Side-chain changes in a nanobody facing the phosphatase PtpB

An exposed phenylalanine on a surface loop is the most distinctive feature of the site studied here. It belongs to PtpB, a low molecular weight protein-tyrosine-phosphatase from Staphylococcaceae, an enzyme family that removes phosphate from tyrosine. The binder is a nanobody of 113 residues. All structures and binding effects described here are computed, not measured, and may be wrong.

Target sequence: MRIIFVCTGNTCRSPLAESIAKQYMPDIEIESRGIFAMDGAPVSAHSMDILKSKGYPEPDSAQSLGDGVNEADLILTMTREHQQIIQSMDPDVHNVFTLNEYVGLDGDIADPIGGSKATYEKAFEQIDHAVRLLSKKLENEQ
Starting nanobody: QVQLQESGGGLVQPGGSLRLSCAASGTAISSLFLGWYRQAPGKERELVASIRNSGKTGYAESVEGRFTISRDNVKNTLYLQMNSLKPEDTAMYYCRDFQTGSWGQGTQVTVSS

Here is the predicted structure of the unmutated complex.
Amino acid sequence: MRIIFVCTGNTCRSPLAESIAKQYMPDIEIESRGIFAMDGAPVSAHSMDILKSKGYPEPDSAQSLGDGVNEADLILTMTREHQQIIQSMDPDVHNVFTLNEYVGLDGDIADPIGGSKATYEKAFEQIDHAVRLLSKKLENEQ
Amino acid sequence: QVQLQESGGGLVQPGGSLRLSCAASGTAISSLFLGWYRQAPGKERELVASIRNSGKTGYAESVEGRFTISRDNVKNTLYLQMNSLKPEDTAMYYCRDFQTGSWGQGTQVTVSS
Repeated sequence: MRIIFVCTGNTCRSPLAESIAKQYMPDIEIESRGIFAMDGAPVSAHSMDILKSKGYPEPDSAQSLGDGVNEADLILTMTREHQQIIQSMDPDVHNVFTLNEYVGLDGDIADPIGGSKATYEKAFEQIDHAVRLLSKKLENEQ
Repeated sequence: QVQLQESGGGLVQPGGSLRLSCAASGTAISSLFLGWYRQAPGKERELVASIRNSGKTGYAESVEGRFTISRDNVKNTLYLQMNSLKPEDTAMYYCRDFQTGSWGQGTQVTVSS
């Protein structure tokens, strides 16, 4: 099974989701991408610091999703906007959901860029909660 | 640092056409990932059309075949050509830079007889 987490730049949110998901689901192939990422851009210092302080795996630098949707079993976006952009450009894709919607939660995971460490910690907590529910959902669907 | 200014809205009869413009400043438009959104009264903003820096476009199902997103690199301007307008297209239309999350101030489109 292959899961791709998606945000805009792949520097703030989706790297957190990737690292958290690798910790909870070590047997699943986990990646992250940005809809509009600069390949090689470093993960945000606040996001990296949070992951390091909690002992999570460190993600690689940013990678773009590109013009095509990767062949993944599940594409989980941080926001509905991300989901809508992917679907509008590739209308035959049916495996794209927001992370929160997929696990039965409401709302988007807001972009913490330009915010304080506390703003990034809030995004981390939202993602951590959603990924824990994702792990349970995928286990039950086996 | 990109700044966005919409124009070209107005009152039009059903079946008519309008072309919206979004003037960008601060960065070359050819390097941006941009989109048009609309918000009808009492509804959430919805994606209408998008264009990547590569030139790949995407459209909401409700406007596919009627609307065309394009850009002019010389004028540094994003366009939305809206044909076969329906009353359901009545909304405030916004352009957005997906990279920074910047919005324009919007331009009103009203489709009514």

Both chains are numbered sequentially, not by an antibody scheme. The exposed ring is target Phe36, flanked by Ala37 and Met38. Beside it, a helix offers Glu81, Gln84, Ile85, Ser88 and Met89, with Asp90 just beyond. The site is therefore greasy in the middle and acidic at its edges. In the starting model, binder Phe33 (CDR1) lies against Ile35, Phe36, Ile85 and Met89. Arg52 and Lys56 (CDR2) reach acidic residues, as does Arg96 (CDR3), which pairs with Glu81. Framework residues Tyr37 and Leu47 also contribute, touching Glu81 and the Gln84/Ile85 pair respectively. Each step below is compared with the baseline, the best design so far.

The first step combines F33P in CDR1 with R52S in CDR2. Predicted affinity for the F33P/R52S variant goes up by a large margin, and it becomes the baseline. The old Phe33 covers four target residues, whereas Pro33 keeps only Phe36. Arg52 gives up a salt bridge with Asp67 and hydrogen bonds to the backbone of Ile35 and Gly66; Ser52 now rests on Phe36. Elsewhere, Ser50 gains a hydrogen bond to Ser88 and Phe98 reaches Phe36. These gains may help, but the contact list alone does not explain so large an effect, and the two changes are not separated.

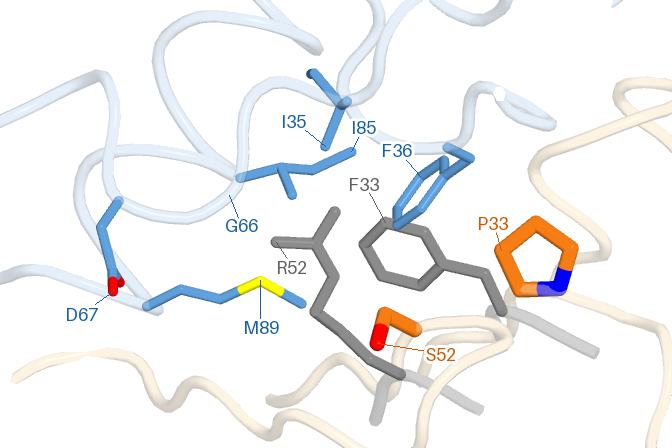
Close-up of F33P/R52S, with the old side chains gray, the new ones orange and target residues Ile35, Phe36, Gly66, Asp67, Ile85 and Met89 blue. Only one of the repeated predictions is pictured each time, with dashes for its possible hydrogen bonds; the text follows the consensus of the predictions, so the two can differ.

The next step pairs T57L in CDR2 with R96H in CDR3. In this binder, T57L/R96H is predicted to reduce binding strongly, and the baseline stays. Position 57 only grazes the target before and after. Arg96 holds a salt bridge with Glu81, while His96 makes no lasting contact. Losing that charge pairing is a likely contributor, though Ser50 also loses its hydrogen bond to Ser88, and the pair cannot be split.

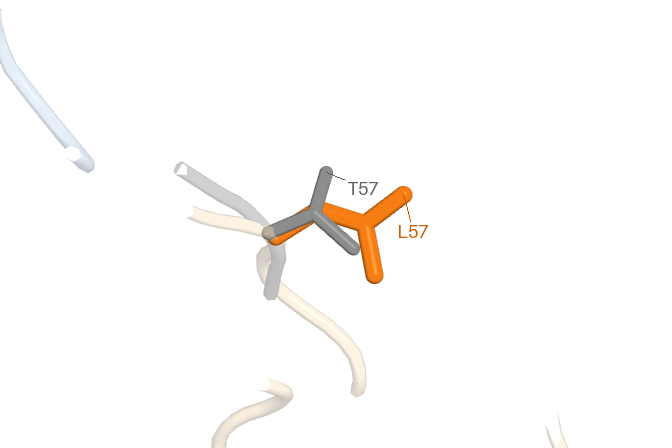
Close-up of T57L, with no target residue close enough to be drawn.

Here S50F in CDR2 accompanies R96H in CDR3. S50F/R96H was evaluated for its effect on binding to the target, and the predicted call is strongly unfavorable; the baseline is kept. Ser50 is a small residue bonded to Ser88, and Arg96 pairs with Glu81. With both replaced, the model settles on no reliable placement, so new contacts cannot be read. The bulk of Phe50 and the loss of the Arg96 charge are both plausible causes.

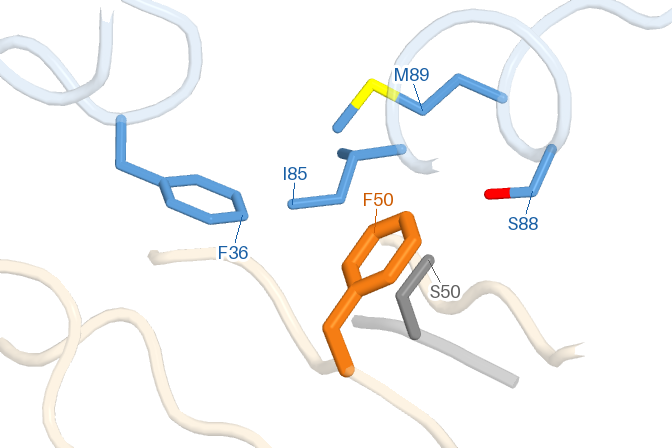
Close-up of S50F, with target residues Phe36, Ile85, Ser88 and Met89 drawn.

This step makes one change, S50R in CDR2. The S50R change is predicted to render the binder far less sticky toward the target, and it is not carried forward. The baseline Ser50 hydrogen-bonds to Ser88; with Arg50 the model finds no dependable way to dock. Because nothing else changes, the effect belongs to this position. The likeliest reason is size, since a long side chain replaces a very small one.

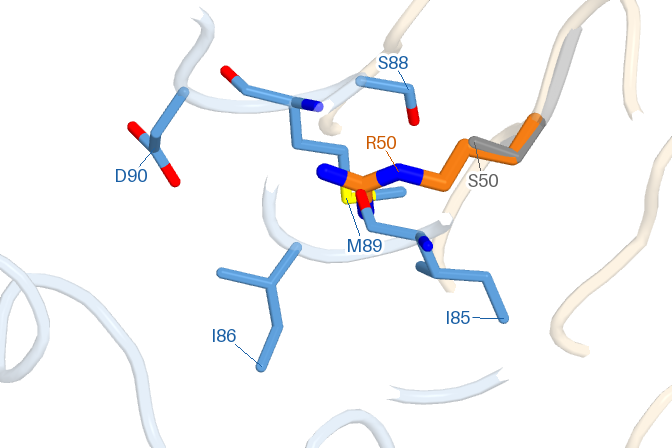
Close-up of S50R laid onto the earlier design's pose, with target residues Ile85, Ile86, Ser88, Met89 and Asp90 drawn.

Two CDR2 changes follow, S52N and Y59W. Predicted affinity for the S52N/Y59W variant goes down, by a plain rather than a large margin, and the baseline stands. Asn52 keeps the contact with Phe36 and adds Met89. Trp59 keeps the hydrogen bond to Ser88, which runs between the two backbones and so does not depend on the side chain. The contacts do not explain the loss.

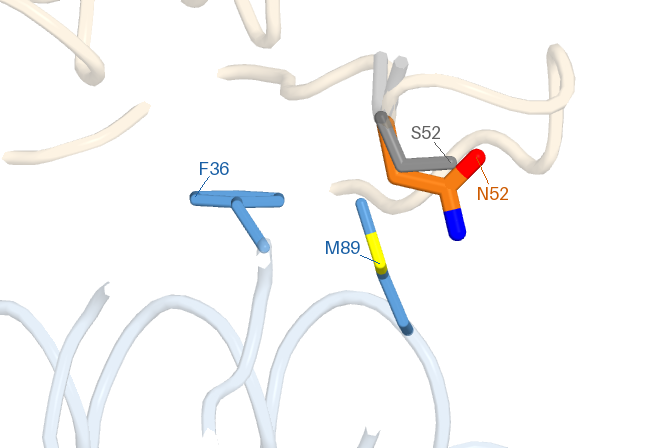
Close-up of S52N, with target residues Phe36 and Met89 drawn.

The next pair is K56L and T57I, neighbors in CDR2. In this binder, K56L/T57I is predicted to reduce binding by a large margin, leaving the baseline in place. Lys56 lies along Met89 and forms a salt bridge with Asp90. Leu56 has no charge to offer Asp90 and only grazes Met89, while position 57 stays peripheral. Asn53 gains a hydrogen bond to the backbone of Phe36, but both hydrogen bonds to Ser88, from Ser50 and Tyr59, disappear. The lost positive charge probably matters, although T57I may share the blame.

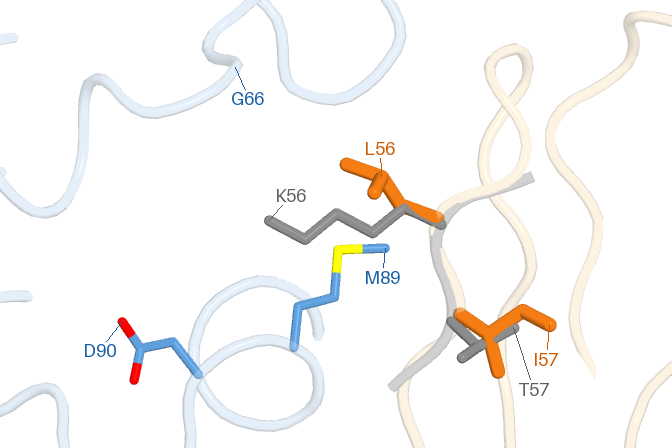
Close-up of K56L/T57I, with target residues Gly66, Met89 and Asp90 drawn.

This step joins S52M and K56R, both in CDR2. S52M/K56R was evaluated for its effect on binding to the target, and the predicted call is strongly unfavorable; the baseline remains. On paper the interface looks intact. Met52 touches Phe36 and adds Met89, and Arg56 keeps both the Met89 contact and the salt bridge with Asp90. The listed contacts therefore give no reason for the drop, a reminder that preserving contacts does not guarantee a good prediction.

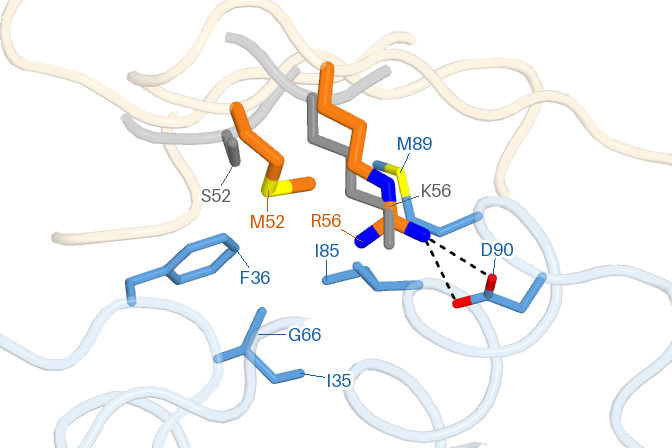
Close-up of S52M/K56R, with target residues Ile35, Phe36, Gly66, Ile85, Met89 and Asp90 drawn.

Next come N53M and S54K, side by side in CDR2. The N53M/S54K pair is predicted to render the binder stickier toward the target, a plain gain, and it becomes the baseline. Asn53 only brushes Phe36 and Ala37, whereas Met53 lies firmly against Phe36. Position 54 has no lasting contact before or after. A greasy side chain against an aromatic ring is a reasonable explanation, but Lys54 was not tested separately.

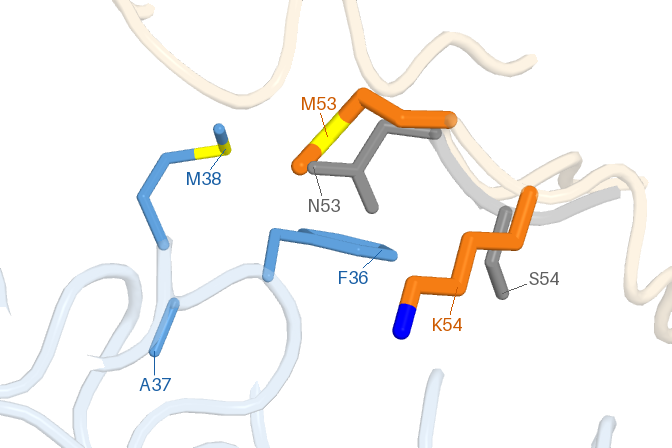
Close-up of N53M/S54K, with target residues Phe36, Ala37 and Met38 drawn.

A single change follows at a position already tried, S50P in CDR2. Predicted affinity for the S50P variant goes up, again by a plain margin, and Pro50 joins the baseline. By this stage Ser50 makes only light contact with Ile85, Ser88 and Met89. Pro50 sits squarely against Ile85 and Met89. Proline is compact and nonpolar, which probably suits these two greasy neighbors. The change stands alone, so the gain is its own.

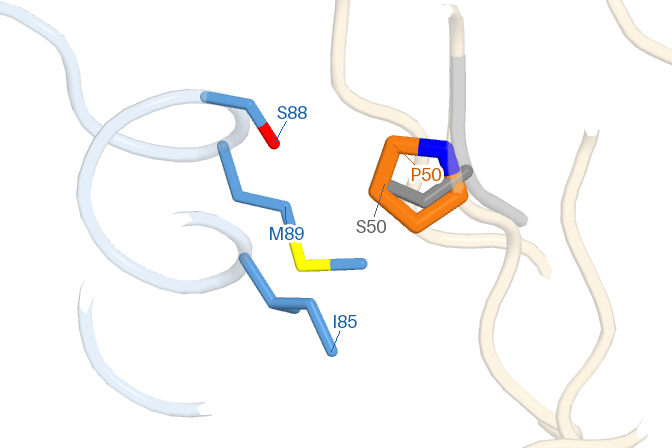
Close-up of S50P, with target residues Ile85, Ser88 and Met89 drawn.

The next step places G58E in CDR2 and F98S in CDR3. In this binder, G58E/F98S is predicted to reduce binding by a large margin, and neither change is kept. Gly58 lies lightly near Ser88 and Met89, while Phe98 contacts Phe36, Glu81 and Ile85. The variant yields no trustworthy docking. Ser98 is too small and polar to replace the aromatic surface, and Glu58 brings negative charge to an acidic neighborhood; either could contribute.

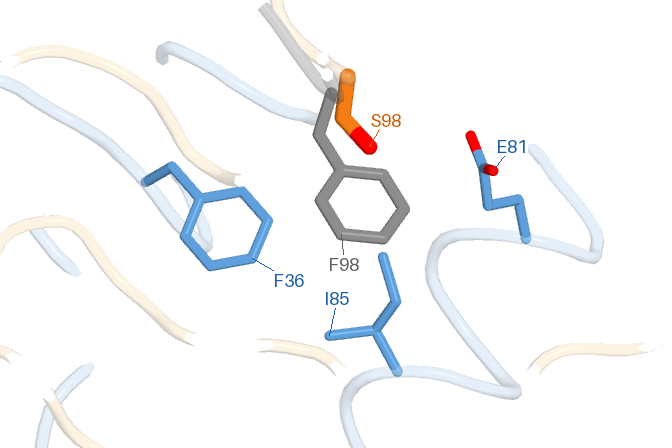
Close-up of F98S laid onto the earlier design's pose, with target residues Phe36, Glu81 and Ile85 drawn.

Two CDR3 changes are now combined, R96Y and F98Q. R96Y/F98Q was evaluated for its effect on binding to the target, and the predicted call is strongly unfavorable, so the baseline holds. Arg96 supplies the salt bridge with Glu81, and Phe98 the contacts with Phe36, Glu81 and Ile85. Tyr96 lacks the positive charge and Gln98 lacks the aromatic ring. The model again gives no dependable arrangement, and the two losses cannot be weighed separately.

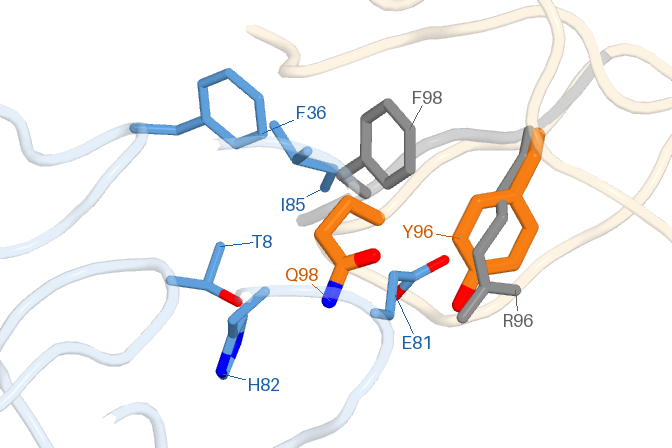
Close-up of R96Y/F98Q laid onto the earlier design's pose, with target residues Thr8, Phe36, Glu81, His82 and Ile85 drawn.

This step brings together P33I in CDR1 and K56W in CDR2. The P33I/K56W pair is predicted to render the binder far less sticky toward the target, and the baseline is unchanged. Pro33 rests on Phe36; Lys56 touches Met89 and pairs with Asp90. No reliable pose emerges for the variant. Trp56 cannot replace the positive charge facing Asp90, a probable part of the loss, while the share due to Ile33 is unknown.

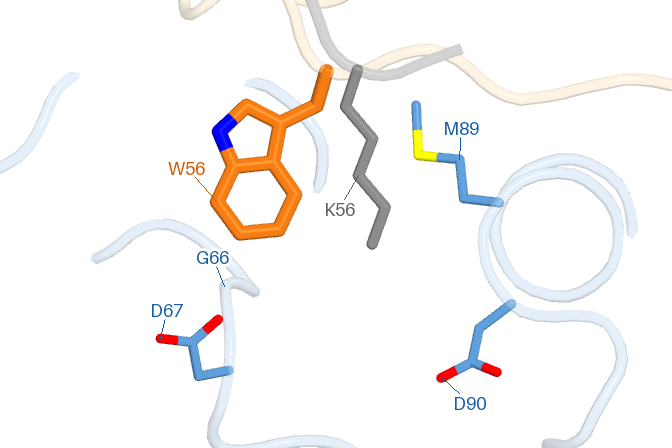
Close-up of K56W, with target residues Gly66, Asp67, Met89 and Asp90 drawn.

F98R in CDR3 is made alone. Predicted affinity for the F98R variant goes down sharply, and Phe98 stays. Phe98 bridges Phe36, Glu81 and Ile85; with Arg98 the model cannot place the binder with any assurance. Arginine might have been drawn to Glu81, but it probably cannot replace a nonpolar ring beside Phe36 and Ile85. This result isolates the position.

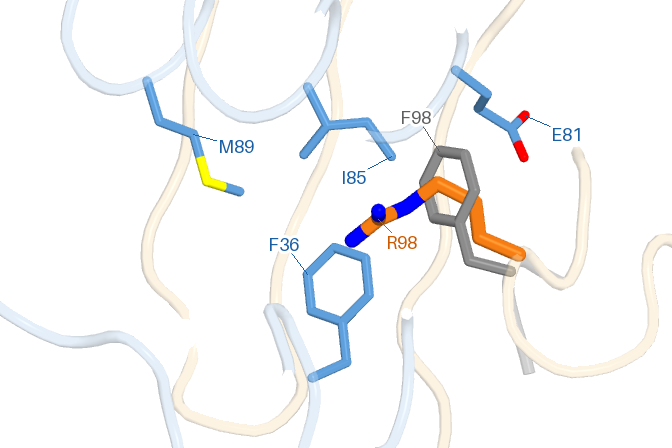
Close-up of F98R laid onto the earlier design's pose, with target residues Phe36, Glu81, Ile85 and Met89 drawn.

I51Q and G58P, both in CDR2, form the next pair. In this binder, I51Q/G58P is predicted to reduce binding by a large margin, and the baseline persists. Ile51 grazes Met89, while Gln51 grazes Phe36 instead. Pro58 touches Met89 more firmly than Gly58 does. Meanwhile Pro50 leaves Ile85 and Met89 for Phe36, and Leu47 loses Gln84. This disturbance of neighboring contacts likely outweighs the gain at 58, but which change causes it is unclear.

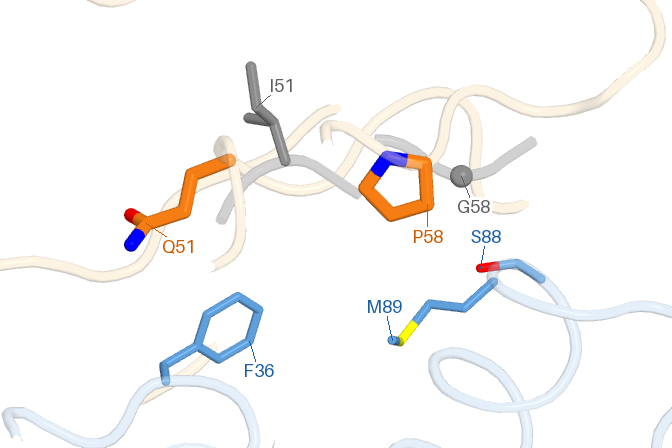
Close-up of I51Q/G58P, with target residues Phe36, Ser88 and Met89 drawn.

The following step combines K54N in CDR2 with F98R in CDR3. K54N/F98R was evaluated for its effect on binding to the target, and the predicted call is strongly unfavorable; the baseline is retained. Lys54 has no lasting target contact to lose, whereas Phe98 has three. Once more no credible pose results. F98R alone is already predicted to be very harmful, so this pair says little about Asn54.

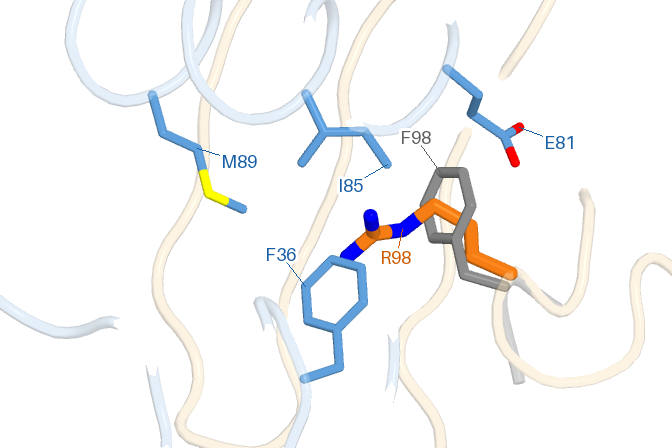
Close-up of F98R laid onto the earlier design's pose, with target residues Phe36, Glu81, Ile85 and Met89 drawn.

The last step sets I51F in CDR2 beside R96D in CDR3. The I51F/R96D pair is predicted to render the binder far less sticky toward the target, and it is not adopted. Ile51's slight touch on Met89 vanishes with Phe51. Arg96's salt bridge gives way to Asp96, a negative charge close to the negative Glu81, and Phe98 loses its contact with Glu81. Repulsion between like charges is a likely cause, though I51F may add to it.

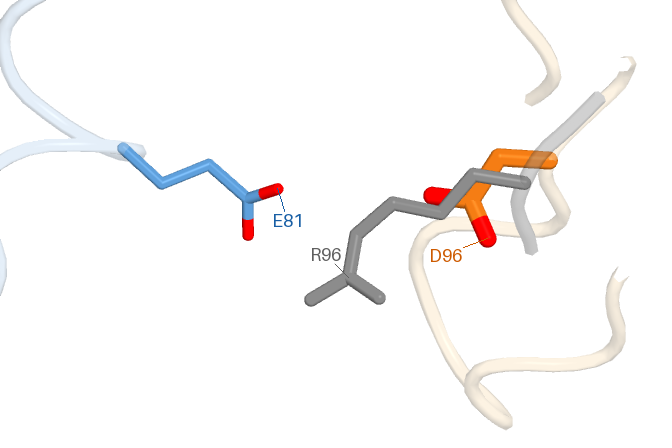
Close-up of R96D, with target residue Glu81 drawn.

The overall best is therefore the design carrying F33P, S50P, R52S, N53M and S54K, predicted to bind far better than the starting nanobody.

Final nanobody: QVQLQESGGGLVQPGGSLRLSCAASGTAISSLPLGWYRQAPGKERELVAPISMKGKTGYAESVEGRFTISRDNVKNTLYLQMNSLKPEDTAMYYCRDFQTGSWGQGTQVTVSS

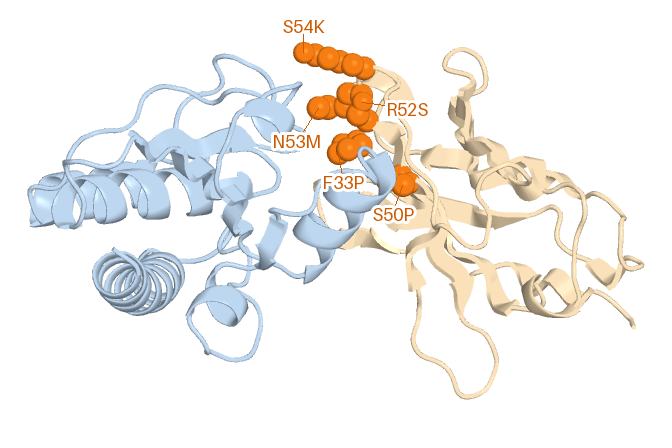
The whole final complex, with the target pale blue, the binder pale orange and the side chains that differ from the start shown as orange spheres.

Taken together, the predictions favor a binder that covers Phe36 and the Ile85/Met89 patch with nonpolar side chains and keeps positive charge at the acidic edges. Position 98 calls for an aromatic residue: arginine fails there on its own, and serine and glutamine fail in company. Position 50 favors compact proline over serine, and long arginine fails alone; bulky phenylalanine also fails, but alongside R96H. Met53 suits Phe36, with the caveat that it arrived with Lys54, which shows no contact of its own.

Position 96 is best left as arginine facing Glu81. Histidine, tyrosine and aspartate all fare much worse there, though always with a second change. Lysine is likewise favored at 56, near Asp90 and Met89. Leucine and tryptophan lose the charge, and even arginine fares badly when paired with S52M, so charge alone may not be enough. Pro33 and Ser52 arrived together and work as a pair; the alternatives tried at either position fared worse, but never alone. Tyr37, Leu47 and the backbone of residue 59 complete the interface, contacting Glu81, Gln84/Ile85 and Ser88.

What to avoid, on these predictions, is a polar replacement for Phe98, a long side chain at 50, or negative charge facing Glu81. Changes at 51, 57 and 58 brought no predicted gain, but each was tried only in combination, so those positions remain open questions.